Substitutions in an antibody Fv against a cytochrome c domain-containing protein

The target is a cytochrome c domain-containing protein: MKIFAVSRMAGMLLLGAAGACWAGEPDSQLLEKGKVLFTTEAVPACAICHALKDAGAVGEIGPDLDELKPDAERIKKVLHEGMGAMPSFADTLDEEAMDAIAAYVVHATGGGQ

The starting Fv, with heavy (H:) and light (L:) chains each numbered sequentially, is: VH: QVQLQESGPGLVKPSETLSLTCTVSGFSLSSYFVHWVRQAPGKGLEWLGVIISEDQTYYNTPFTSRLTISVDTSKNQFSLKLSSVTAADTAVYYCARSKHNYFDHWGQGTLVTVSS VL: EIVLTQSPDFQSVTPKEKVTITCRASQSVEGFLHWYQQKPDQSPKLLIKHANQLASGIPSRFSGSGSGTDFTLTINSLEAEDAATYYCQQLAYFPYTFGQGTKLEIK

Predicted starting complex, target first:
Amino acid sequence: MKIFAVSRMAGMLLLGAAGACWAGEPDSQLLEKGKVLFTTEAVPACAICHALKDAGAVGEIGPDLDELKPDAERIKKVLHEGMGAMPSFADTLDEEAMDAIAAYVVHATGGGQ
Amino acid sequence: QVQLQESGPGLVKPSETLSLTCTVSGFSLSSYFVHWVRQAPGKGLEWLGVIISEDQTYYNTPFTSRLTISVDTSKNQFSLKLSSVTAADTAVYYCARSKHNYFDHWGQGTLVTVSS
Amino acid sequence: EIVLTQSPDFQSVTPKEKVTITCRASQSVEGFLHWYQQKPDQSPKLLIKHANQLASGIPSRFSGSGSGTDFTLTINSLEAEDAATYYCQQLAYFPYTFGQGTKLEIK
């Protein structure tokens, strides 16, 4: 009795479905990390200064990112160096974080055309 | 509803300190920056500076030793002080709000004349 | 410091004509270049934001183009009320700077 139920459930769940789900989606994890950094975890949060509809961000200090549609190279340059009133994030964000923010903003705006 | 209004003395003596106030209404001071700009009679526009936070102020290069910009959030007021003025500091002084990194609203300006 | 050089400094124009004003930056300002109109004894008014976006309430005869270092303001069919001084401005890098201005007069 115990053998039939355990063999079917354990074999199917442990090997197939869980491994495939976790292994397949590095873009999705990167975009989610970027969105969280954009809205809350960057200091200051990007959403305080920038408008971006996908994030529900309504900041009016800096450029509206849906209008600007920046590419990833431009976003990362500005995150590293700052620009005018926008601070540099070089001391507070690592390259993975900057890649995540850039990927998210490009995805959300359709930038990089 | 967005309003910016400059005020202060219209006449200042040479070597003294020019002191102006910009009173704002219709927007949150935490959501926008206010800049100072001047225009000498018959001349172009000259950006003077901006206050980003109580600890961060940026001034145009010629003014770094003479200019102080400050904010009083309880009064919705920005202040400009320019020390050691000369006749070259005679100008209309504006405050302007920036939105999305452009100036969308300007005060009406106030003329300050530096004369004995 | 980024120097913005406008051309021409002054132009006398006939109504209905097309007017072109240029602004050249000493280094790239990306797309953070704006145009303002100032009539005598008035405050400046925003015309064009981010090189090519028409500001709210501005007539469609105004347009802007360019990126990087070379920018153009165009008035497609000049009206009498367009007699004013026009300024470009960059807000890419501190210190923020204006062009020297272009004065348009009606013939």

All structures and outcomes reflect a model's prediction of the interface rather than laboratory measurement.

The first mutant carries L:Y96V in CDR-L3, where the tyrosine lies against target G84 and hydrogen-bonds to the backbone of target A85. It shows a large loss of predicted affinity, and the starting design remains the parent. No reliable binding pose emerges, probably because valine is too short to reach this loop and lacks the hydroxyl.

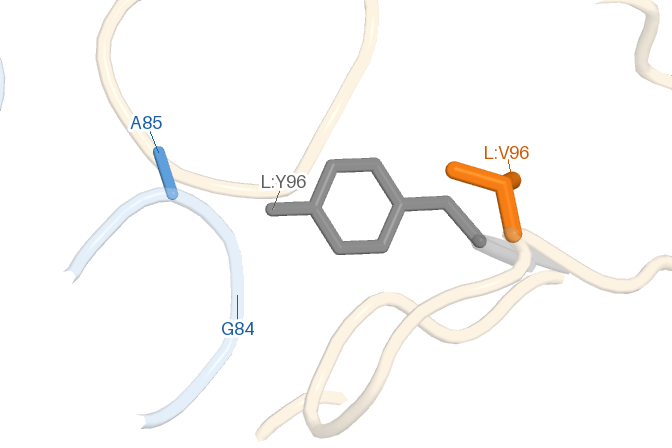
L:Y96V near target G84 and A85, with the old side chain in gray, the new one in orange and target residues in blue. Each close-up shows one of several predicted models, with close polar atoms joined by dashes; the text goes by what most predictions agree on, which may be fewer bonds.

Consider H:Y32M in CDR-H1, replacing a tyrosine that touches and hydrogen-bonds to target E60. Relative to the parent, predicted affinity is about the same, and the substitution is not kept. Methionine still touches E60, without the hydrogen bond. Elsewhere, L:A92 gains contact with target M83, and H:H100 loses its backbone hydrogen bond with target I61. These changes may roughly cancel.

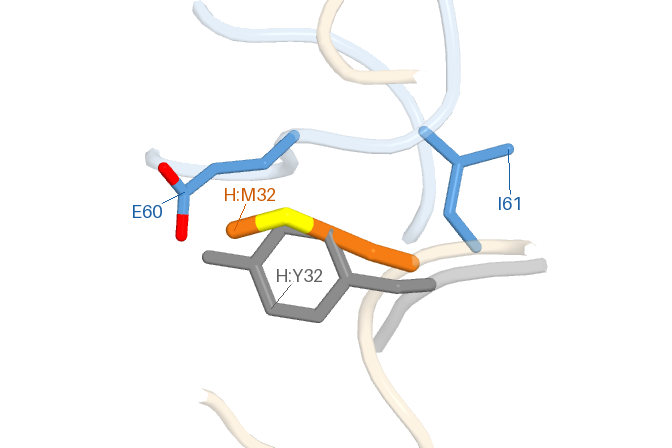
H:Y32M with target E60 and I61.

H:H100V alters a CDR-H3 histidine that pairs backbone to backbone with target E60 and I61, rests against target E60 and D64, and hydrogen-bonds to the backbone of target G62. Modelled binding worsens sharply, and the Fv cannot be placed with confidence. Valine has no polar group to offer G62, and its branching may disturb the backbone pairing.

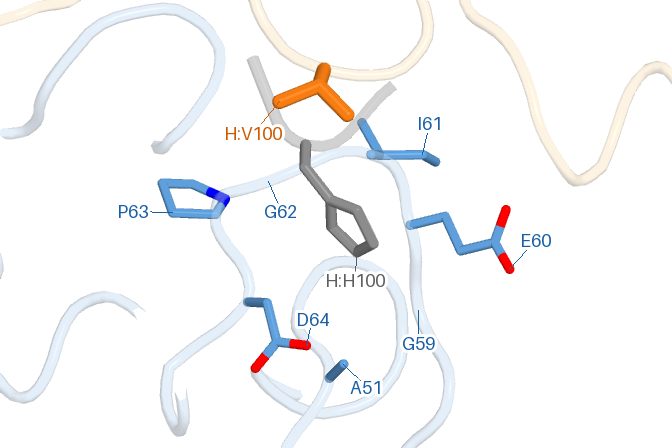
H:H100V with target A51 and G59 through D64.

H:H100Y puts a larger aromatic ring in place of the same histidine, along target E60 to D64. This mutant's predicted affinity decreases greatly, with no dependable pose. Since neither valine nor tyrosine serves, the site probably needs histidine's particular size and hydrogen-bonding geometry.

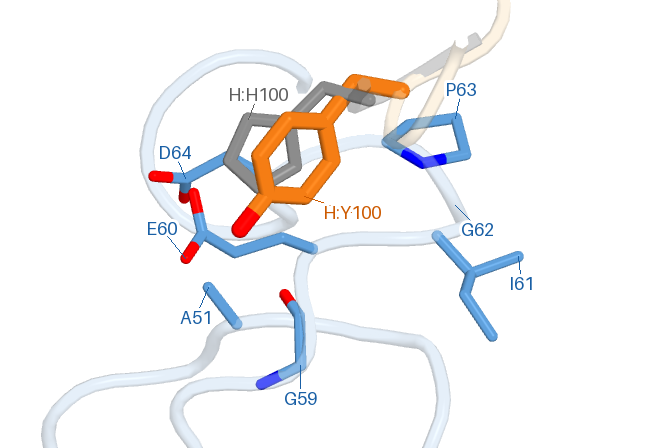
H:H100Y laid onto the parent's pose, with target A51 and G59 through D64.

H:K99Q replaces the CDR-H3 lysine that lies along target E60 and forms a salt bridge with it. The result is a large loss of predicted affinity. The arrangement of the complex becomes uncertain. Glutamine is polar but shorter and neutral, which suggests that a positive charge within reach of E60 matters.

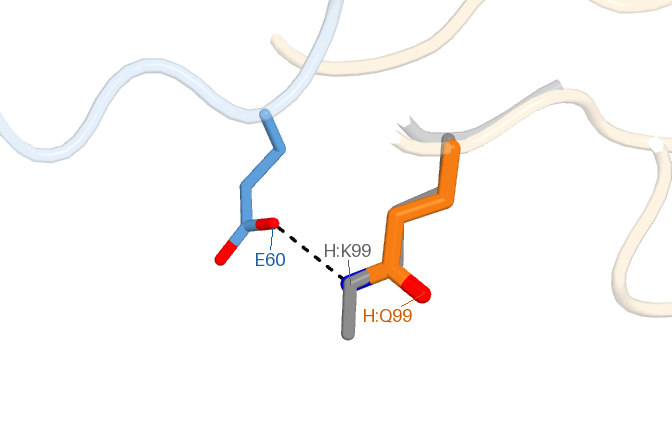
H:K99Q with target E60.

Consider L:F32Q in CDR-L1, where phenylalanine sits against target P63, L68 and M83. Predicted affinity is raised greatly, and this mutant becomes the parent. Glutamine only grazes those residues, but H:H100 and L:H50 now contact target P63, and framework residue L:K49 forms a salt bridge with target E67. The H:H100 backbone bond to target I61 and the L:Y93 contact with target M83 are lost. Although a phenyl ring looks suited to this hydrophobic patch, removing it may let neighbouring residues settle more favorably.

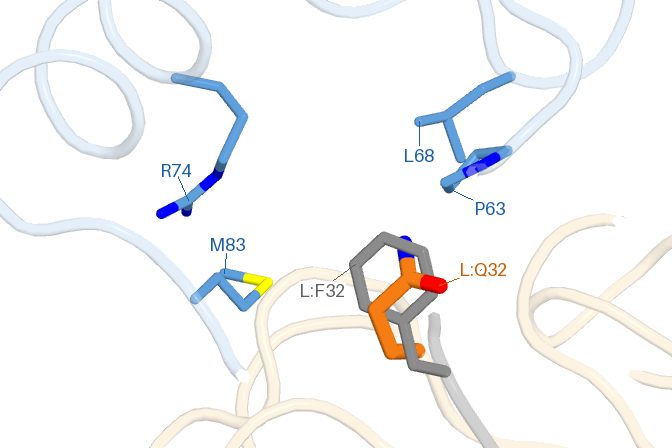
L:F32Q with target P63, L68, R74 and M83.

On this parent, H:N101L changes a CDR-H3 asparagine that touches target P63 and shares a backbone hydrogen bond with target I61. Computed binding worsens severely, leaving no credible pose. Leucine could in principle make the same backbone bond, so the asparagine side chain may help shape the loop or fit where leucine cannot.

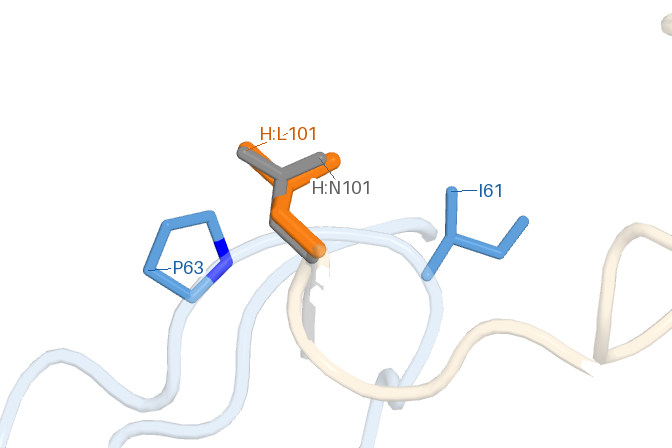
H:N101L with target I61 and P63.

L:F94S removes a CDR-L3 ring that covers target G84 and A85. The mutant's expected affinity decreases steeply, and its position on the target is unresolved. Glycine and alanine leave the backbone accessible to a broad, flat side chain, and serine is probably too small to cover it.

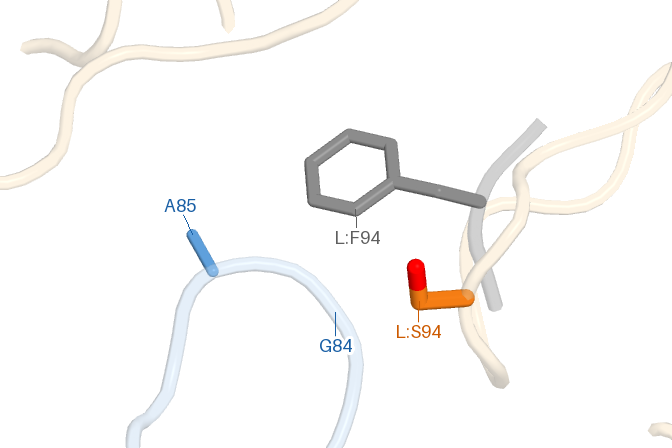
L:F94S with target G84 and A85.

L:Y96R returns to the CDR-L3 tyrosine, which in the current parent rests on target G84. It gives a large loss in predicted affinity and no trustworthy pose. Arginine has ample reach, but it would probably bring a charge against a stretch of target with no acidic side chain to balance it.

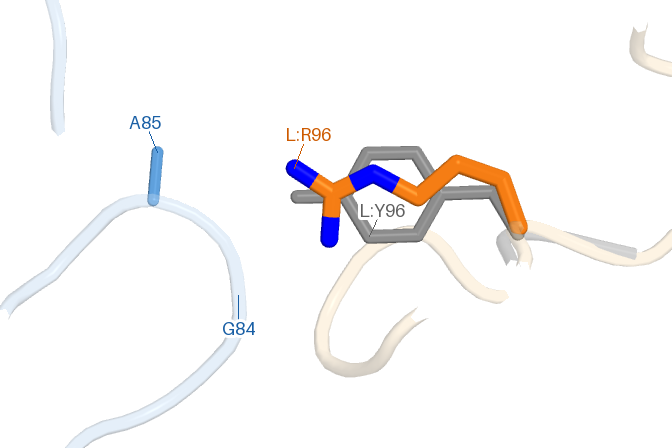
L:Y96R laid onto the parent's pose, with target G84 and A85.

Consider L:Y96N, which offers a small neutral amide in place of the same ring against target G84. Predicted affinity falls far below the parent's, and the complex is poorly defined. Valine, arginine and asparagine differ widely yet fare alike, pointing to the tyrosine ring's shape as the likely requirement.

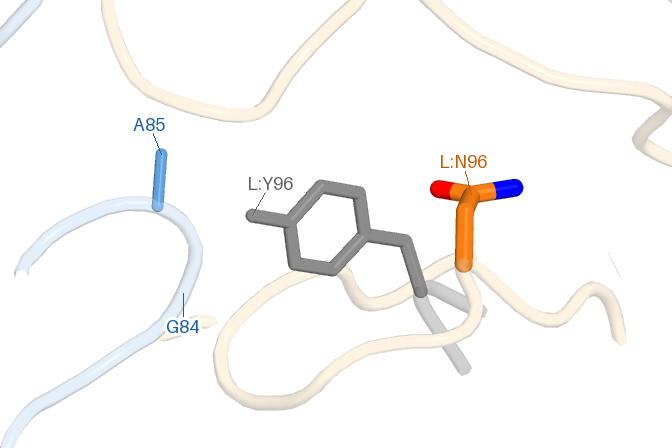
L:Y96N with target G84 and A85.

L:F94N introduces that amide in place of the phenylalanine over target G84 and A85. Modelled binding worsens greatly, with no convincing placement of the Fv. Together with the serine mutant, this suggests that small polar groups cannot replace the ring's nonpolar surface.

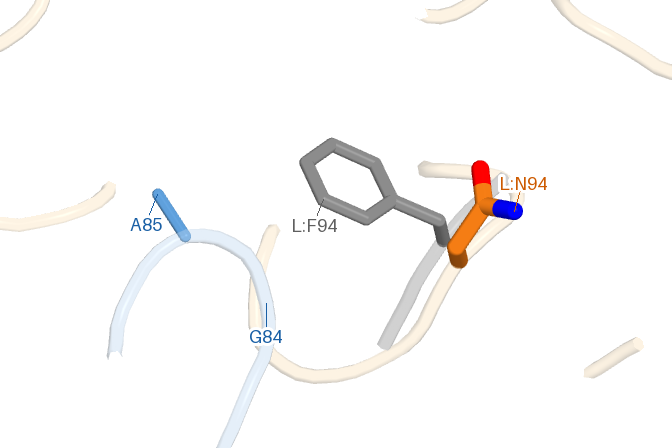
L:F94N laid onto the parent's pose, with target G84 and A85.

H:S31Y enlarges a CDR-H1 serine that only brushes target E60 and I61. The mutant's predicted affinity decreases, and the parent is retained. Tyrosine makes equally marginal contact, and although L:Y93 regains target M83, H:K99 loses its salt bridge with target E60. The added bulk may shift the loops enough to break that charge pair.

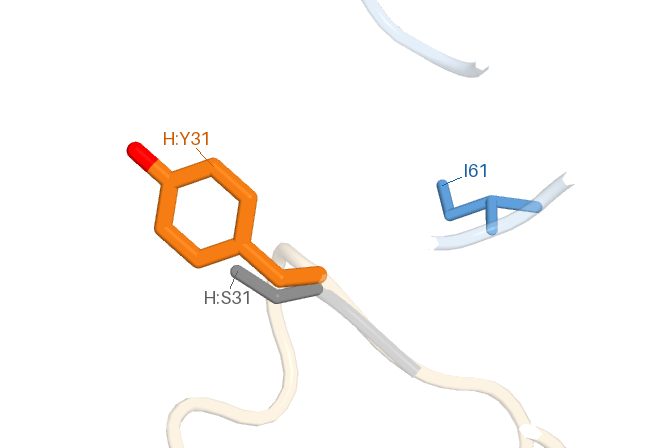
H:S31Y with target I61.

H:Y32H exchanges the CDR-H1 tyrosine that contacts and hydrogen-bonds to target E60 for a smaller polar ring. It gives a gain in predicted affinity and is carried forward with L:F32Q. Histidine preserves both the packing and the hydrogen bond, whereas methionine keeps only the packing, and H:H100 adds a hydrogen bond to the backbone of target D64. The compact ring may hold E60 while letting CDR-H3 sit better.

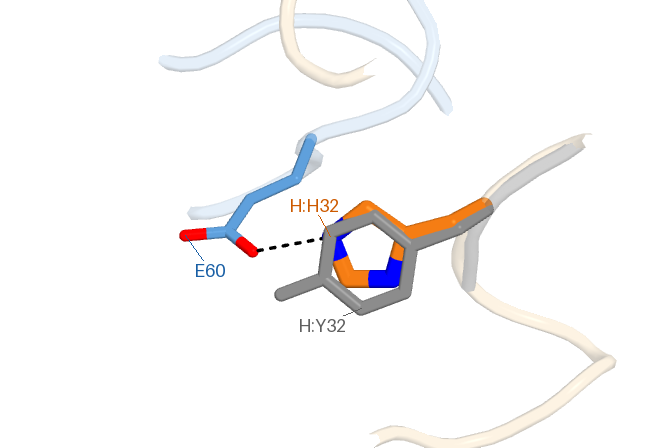
H:Y32H with target E60.

Consider H:S31N, at the serine that scarcely reaches target E60 and I61. Relative to the parent, computed affinity is raised, and the substitution is kept. Asparagine lies against E60 and hydrogen-bonds to its backbone, while L:E30 gains a backbone hydrogen bond to target R74. The amide seems to span a gap that serine cannot, without the bulk of tyrosine.

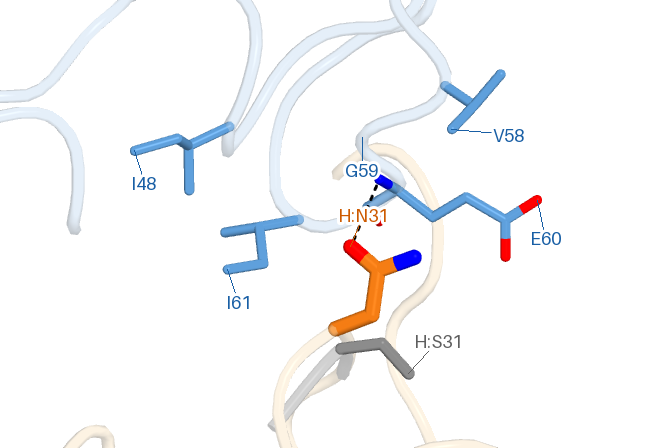
H:S31N with target I48, V58, G59, E60 and I61.

H:S98K places a positive charge in CDR-H3, at a serine in marginal contact with target E60. Predicted binding worsens drastically, and the parent stands. Without a reliable pose, contacts cannot explain the result. A long side chain here may crowd the loop, and E60 already has a charged partner in H:K99.

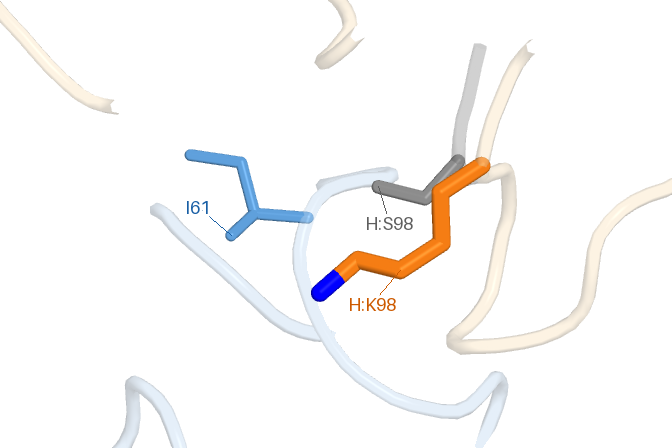
H:S98K with target I61.

The best design combines H:S31N/H:Y32H/L:F32Q, has a confidently modelled interface, and is predicted to bind far better than the starting Fv: VH: QVQLQESGPGLVKPSETLSLTCTVSGFSLSNHFVHWVRQAPGKGLEWLGVIISEDQTYYNTPFTSRLTISVDTSKNQFSLKLSSVTAADTAVYYCARSKHNYFDHWGQGTLVTVSS VL: EIVLTQSPDFQSVTPKEKVTITCRASQSVEGQLHWYQQKPDQSPKLLIKHANQLASGIPSRFSGSGSGTDFTLTINSLEAEDAATYYCQQLAYFPYTFGQGTKLEIK

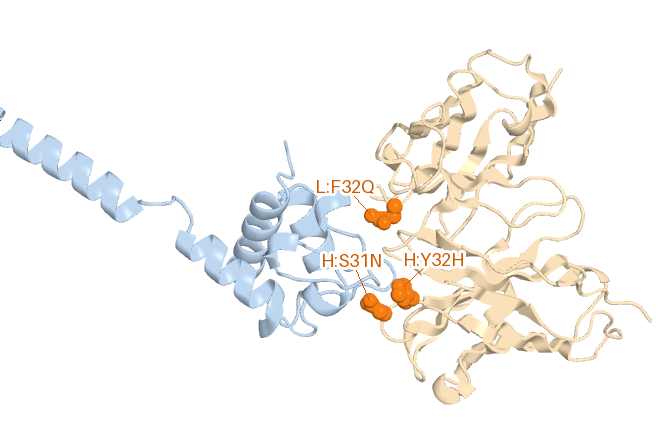
The final complex, with the target in pale blue, the binder in pale orange and the side chains of H:S31N/H:Y32H/L:F32Q as orange spheres.

The predictions favor a binder that holds the target loop from E60 to D64 with its heavy chain. This calls for a positive charge at H:K99, histidine at H:H100 and asparagine at H:N101, supported by compact hydrogen-bonding side chains at H:N31 and H:H32 around target E60. H:F33 covers target I61 and A85, although its contribution is untested.

On the light chain, the predictions favor aromatic rings at L:F94 and L:Y96, near target G84 and A85, even though L:Y96 is not among the final model's main contacts. They prefer glutamine to phenylalanine at L:32, with L:H50 meeting target P63 and L68. In the final model, L:K49 and L:Q53 also engage target E67, L:E30 forms a salt bridge with target K77, and L:A92 pairs with the backbone of target G84. The predictions disfavor neutralizing H:K99, placing valine or tyrosine at H:100 or leucine at H:101, removing the rings at L:94 or L:96, and adding a bulky ring at H:31 or a lysine at H:98.